# Tuning a minibinder against Kribbella RidA

A small alanine lies at the heart of this binding site, on a helix of the enamine deaminase RidA (YjgF/YER057c/UK114 family) from Kribbella. Around it, nonpolar surface mingles with polar side chains.

Target sequence: MTIERSNPEGLHATPGYHHVTRVQADTLVYLAGQCPLQPSGELAPGGLEGQTAQVITNILTALESAGATPDQVVRTVIYVASSDRSDLSAVWDQVNASPIAAAFTTASTLLGVAQLGFPGQLVEIDVTAAL

Starting 68-residue minibinder: GKKSVVIYFYKEDGKWKTTVNYFDSSEDYISVYKSKNFISVYVSEEDLTEEDVEKIIEEFKELIKKNQ

That alanine is the target's A53, and the binder's Y8, F38 and Y42 converge on it from strands 1 and 4. Toward either end of the helix, target E49 and E64 offer hydrogen bonds. All structures and outcomes here are computed, and would need checking by experiment.

Each design adds binder mutations to the current lead, the best sequence so far.

## Design 1: E27Y and S40I

E27Y with S40I ranks far lower than the start. The binder's loop residue E27 originally rests on target T69, while S40 on strand 4 grazes target A53. The variant has no reliable placement, so its contacts cannot explain the loss.

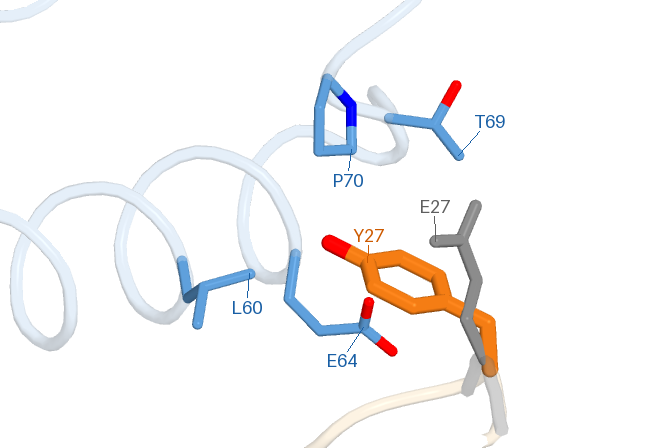
E27Y, with the old side chain gray, the new one orange, and target L60, E64, T69 and P70 blue. The close-ups each come from a single predicted structure, whose polar contacts are dashed; the discussion ignores those that don't recur across predictions.

## Design 2: E27Y and F38Y

E27Y with F38Y ranks about level, and the start remains the current lead. Binder Y27 reaches target P70 as well as T69, and Y38 preserves the ring's packing on target E49, G50 and A53. Tolerance of E27Y here casts suspicion on S40I in design 1.

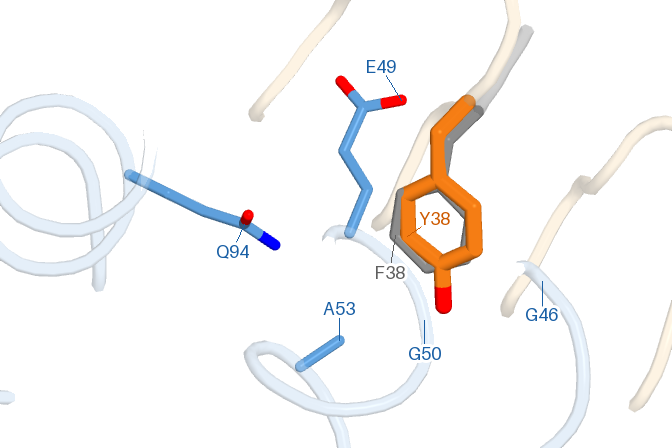
F38Y beside target E49, G50 and A53.

## Design 3: Y8D and V32L

Y8D and V32L bring a predicted loss. Binder Y8 lies against target A53 and Q54 and hydrogen-bonds to Q54 and T57; the shorter aspartate only brushes A53. Binder Y42 also loses target T57. Position 32 hardly meets target A97 either way, making the missing tyrosine the likelier cause.

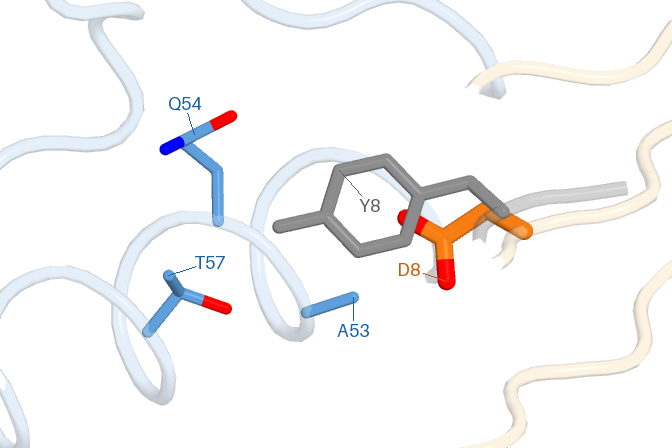
Y8D beside target A53, Q54 and T57.

## Design 4: Y8H and F38L

With Y8H and F38L, the binder is expected to be much weaker. Its H8 keeps target A53 but loses Q54 and T57, while its L38 keeps target E49 but loses G50 and A53. Both smaller side chains probably cover the helix less well.

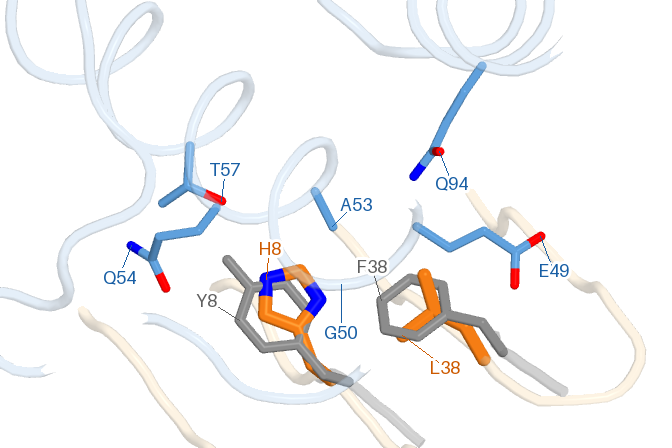
F38L and Y8H near target E49, G50, A53 and Q54.

## Design 5: Y33K and F38L

A large predicted loss follows Y33K and F38L. On strand 3, binder Y33 normally hydrogen-bonds to target E49 and leans on Q94. Lysine could in principle pair with that glutamate, but no dependable pose emerges. Removing both rings around E49 may cost too much packing.

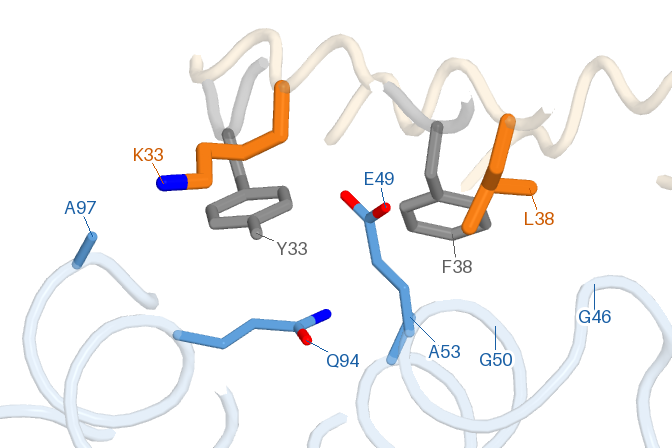
F38L and Y33K near target E49, G50 and Q94.

## Design 6: Y8F and S25F

Y8F plus S25F ranks lower. Without the hydroxyl, binder F8 still covers target A53 and Q54 but forfeits the hydrogen bonds to Q54 and T57. In the loop, F25 adds packing against target L60 and E64. The lost bonds may outweigh that addition, though neither mutation is tested alone.

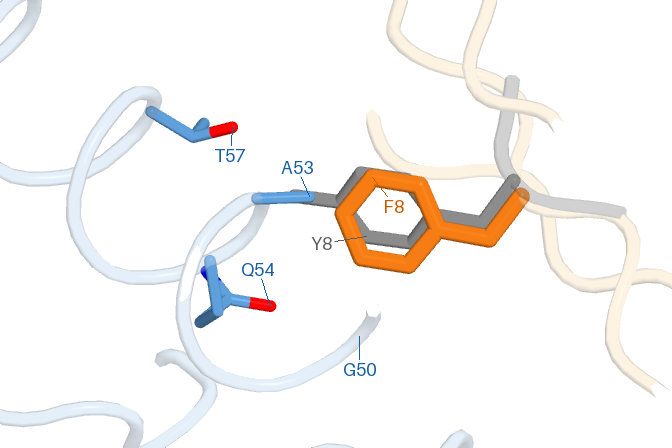
Y8F beside target A53, Q54 and T57.

## Design 7: S25D and Y29F

S25D plus Y29F ranks higher, and both pass into the current lead. On strand 3, binder F29 retains target L60 and P99, nonpolar partners that plausibly suit a ring without a hydroxyl. Yet binder D25 brings negative charge near target E64, and binder E27 loses target T69, so the contacts leave the gain largely unexplained.

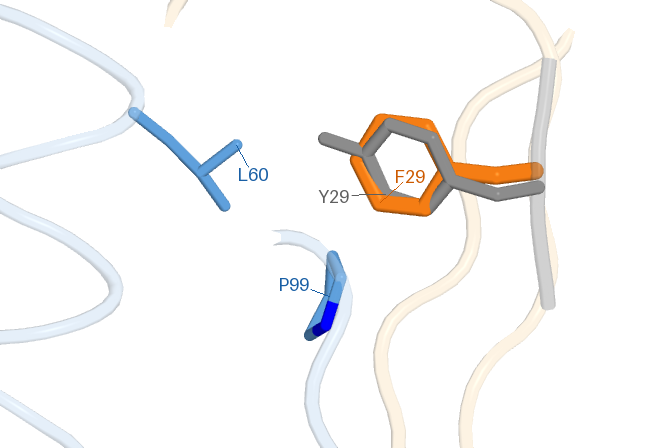
Y29F beside target L60 and P99.

## Design 8: S31R and Y33E

S31R and Y33E produce a large predicted loss. Binder S31 had fitted against target P99 and bonded to the backbone of A97. The binder now sits differently, its R31 meeting target Q38 and Q54, and its E33 target P39, Q54 and T57. Arginine's bulk and repulsion from target E49 could each disfavor the original pose.

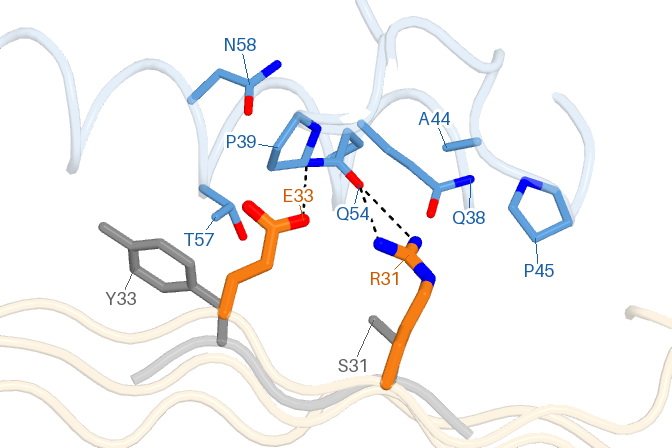
Y33E and S31R near target Q38, P39, Q54 and T57, with the old binder laid onto the new pose.

## Design 9: D25K and V32L

D25K with V32L ranks far lower. Binder K25 replaces like-charge proximity with a salt bridge to target E64 and touches L60, which looks favorable. However, binder F29 loses target L60, and binder S31 its bond to target A97. The cause is unclear, but an attractive charge pair evidently does not guarantee a better design.

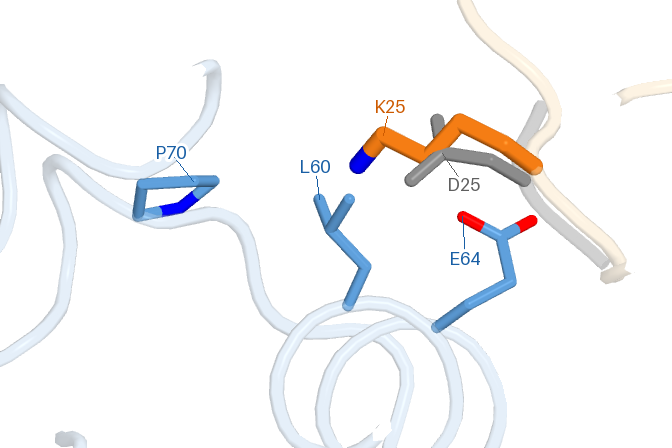
D25K beside target L60, E64 and P70.

## Design 10: Y33K and Y42L

Y33K and Y42L are expected to give a much weaker binder. Its Y42 had nestled among target I56, L60 and P99, bonding to T57 and the A53 backbone. In the altered pose, binder L42 finds no stable partner and K33 moves to target T57 and T61. The replaced side chains probably help set the orientation.

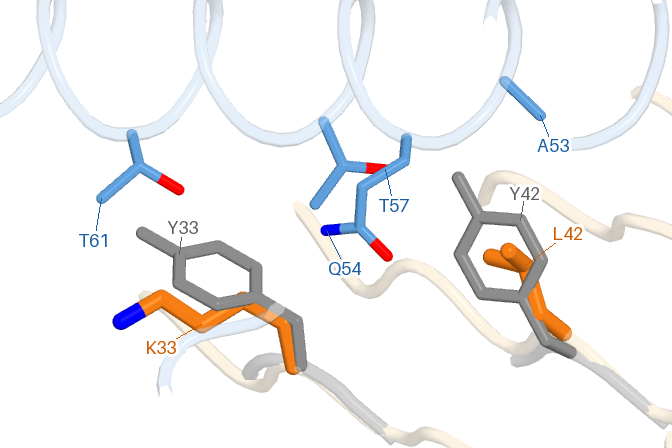
Y42L and Y33K near target A53, T57 and T61, with the old binder laid onto the new pose.

## Design 11: Y10M and F38K

Y10M and F38K lead to a large predicted loss, with no trustworthy pose. Binder Y10 on strand 1 had covered target P45 and G46, and binder F38 the nearby helix. Proline and glycine offer surfaces suited to flat rings, which flexible chains may match poorly.

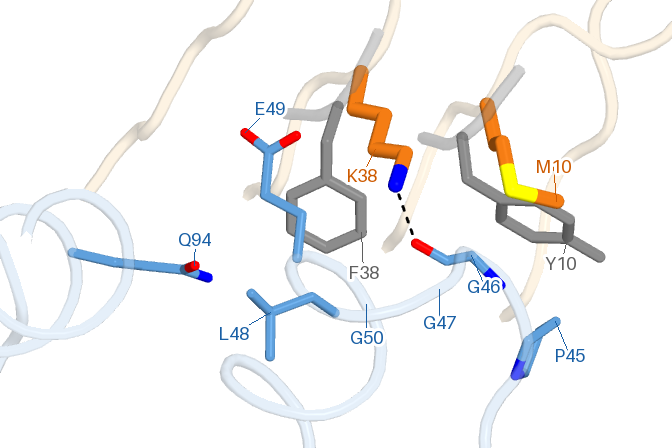
F38K and Y10M near target P45, G46, E49 and G50.

## Design 12: D25G and S26D

D25G with S26D ranks far lower. Binder S26 had hydrogen-bonded to target E64 through backbone and side chain; aspartate loses those bonds and sets like charges together. That is a plausible cause, although binder G25, scarcely contacting E64, may also loosen the loop.

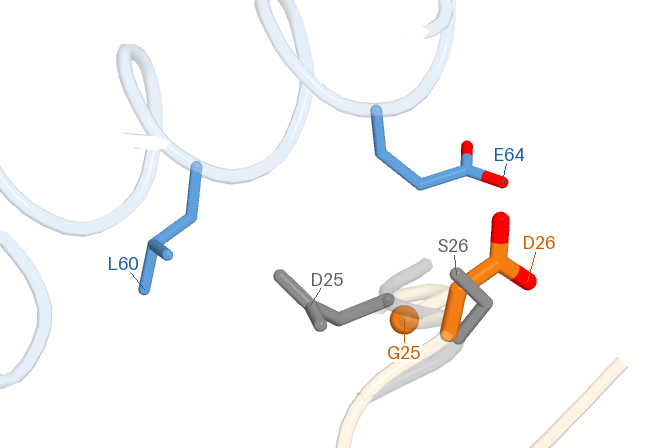
S26D and D25G beside target L60 and E64.

## Design 13: F29E and F38M

For F29E and F38M, the predicted loss is large and the placement uncertain. Glutamate puts charge where a binder ring met nonpolar target L60 and P99, while methionine removes the flat face over target G50. Either could be responsible.

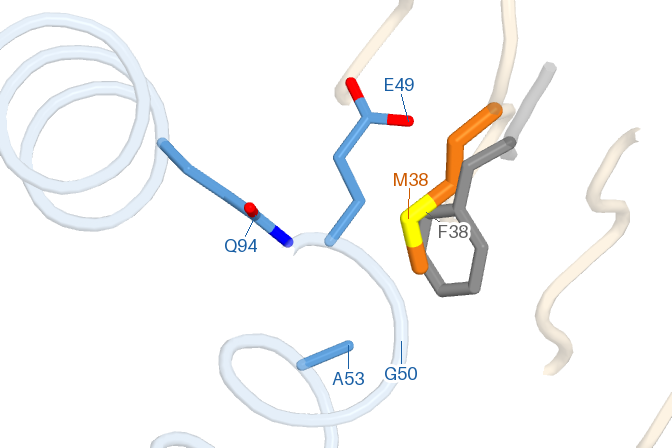
F38M beside target E49, G50 and A53.

## Design 14: D25S and Y42M

D25S and Y42M yield a predicted gain and join F29 in the current lead. Binder M42 gives up tyrosine's hydrogen bonds but fits against target A53, I56, T57 and P99. Restoring binder S25 removes a like charge near target E64. Elsewhere, binder N21 gains a bond to target Q38, binder Y8 trades its bond to target T57 for the Q54 backbone, and binder S31 loses target A97. Adaptable packing and reduced repulsion may both contribute.

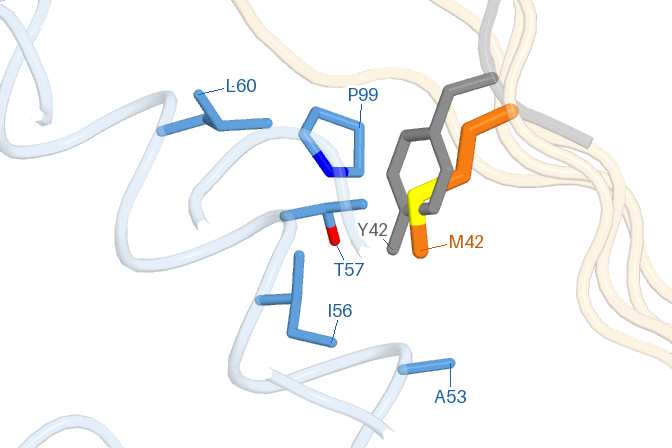
Y42M among target A53, I56, T57, L60 and P99.

## Design 15: S26A and F38Y

S26A with F38Y ranks far lower. Binder A26 loses the hydrogen bonds to target E64. Binder Y38 keeps the ring's contacts, now including target G46, though binder Y33 no longer bonds to target E49. Since F38Y is tolerated in design 2, S26A is the stronger suspect.

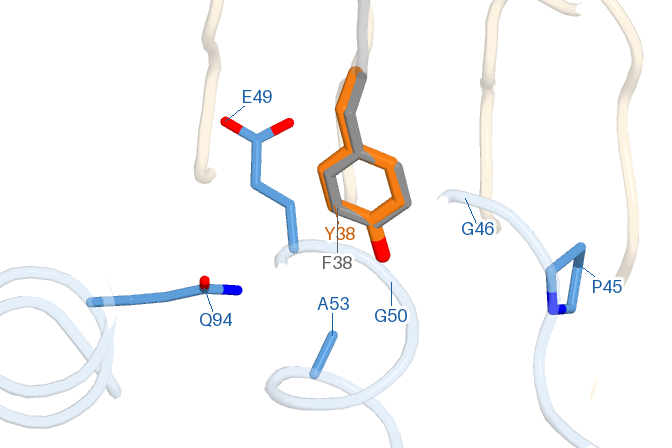
F38Y beside target G46, E49, G50 and A53.

## Design 16: F23H and F38L

F23H and F38L are expected to weaken binding greatly, and no convincing pose appears. In the binder's loop, F23 had covered target T57 and L60, a role that polar histidine may fill poorly. Every design containing F38L falls far, though always alongside another mutation.

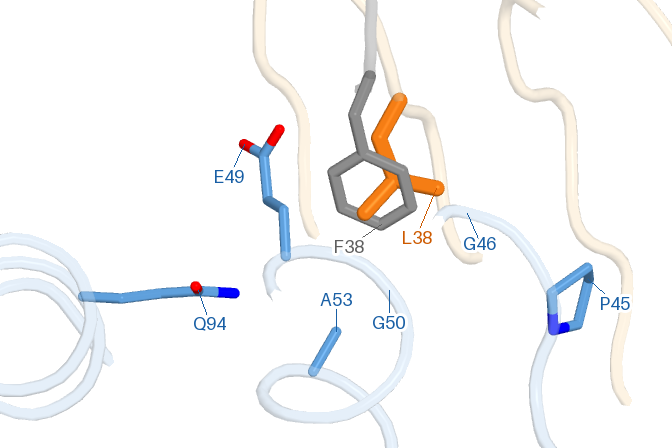
F38L beside target G46, E49, G50 and A53.

## Design 17: Y8H and F38H

Y8H with F38H ranks lower. Binder H8 still bonds to target Q54, and binder H38 still covers target G46, E49 and G50, but neither lies against A53. Binder Y33 and S35 also lose their bonds to target E49. Smaller polar rings seem to be only partial substitutes.

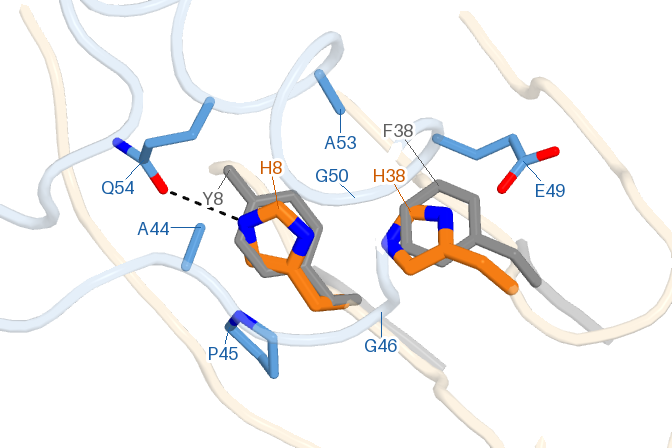
Y8H and F38H near target E49, G50, A53 and Q54.

## Design 18: N21K and S31R

N21K and S31R cause a large predicted loss and leave the pose unresolved. On strand 2, binder N21 had bonded to target Q38 and Q54, while binder S31 sat against target P99. Long, charged replacements may not fit these close approaches.

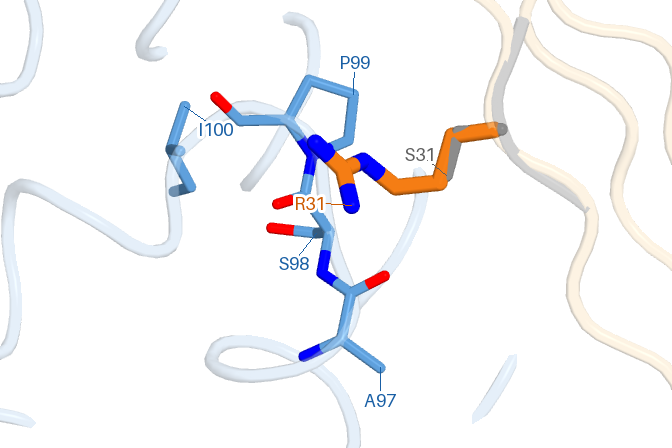
S31R near target A97, S98 and P99, with the variant laid onto the earlier design's pose.

## What this target wants

Design 14 is the overall best, ranking far higher than the start with a confidently predicted interface. Its net mutations are Y29F and Y42M.

Final sequence: GKKSVVIYFYKEDGKWKTTVNYFDSSEDFISVYKSKNFISVMVSEEDLTEEDVEKIIEEFKELIKKNQ

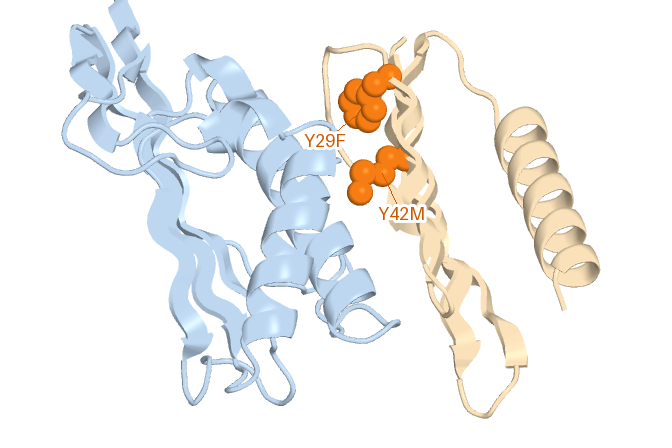
The final complex, with the target pale blue, the binder pale orange, and side chains that differ from the start as orange spheres.

The predictions favor broad aromatic coverage of the target from P45 to Q54: tyrosines at binder positions 8 and 10, and phenylalanine, or possibly tyrosine, at 38. Around target I56, T57, L60 and P99, they favor the binder's nonpolar F23, F29 and M42, with a small serine at 31.

At the polar edges, they favor neutral hydrogen-bonding partners: binder Y33 and S35 for target E49, binder S26 for target E64, and binder N21 for target Q38 and Q54.

Because mutations come in pairs, these individual preferences remain inferences. Together, the predictions argue against shrinking the binder's ring at 8, replacing its ring at 38 with a nonaromatic chain, losing serine at 26, or placing charges at 21, 29, 31 and 33.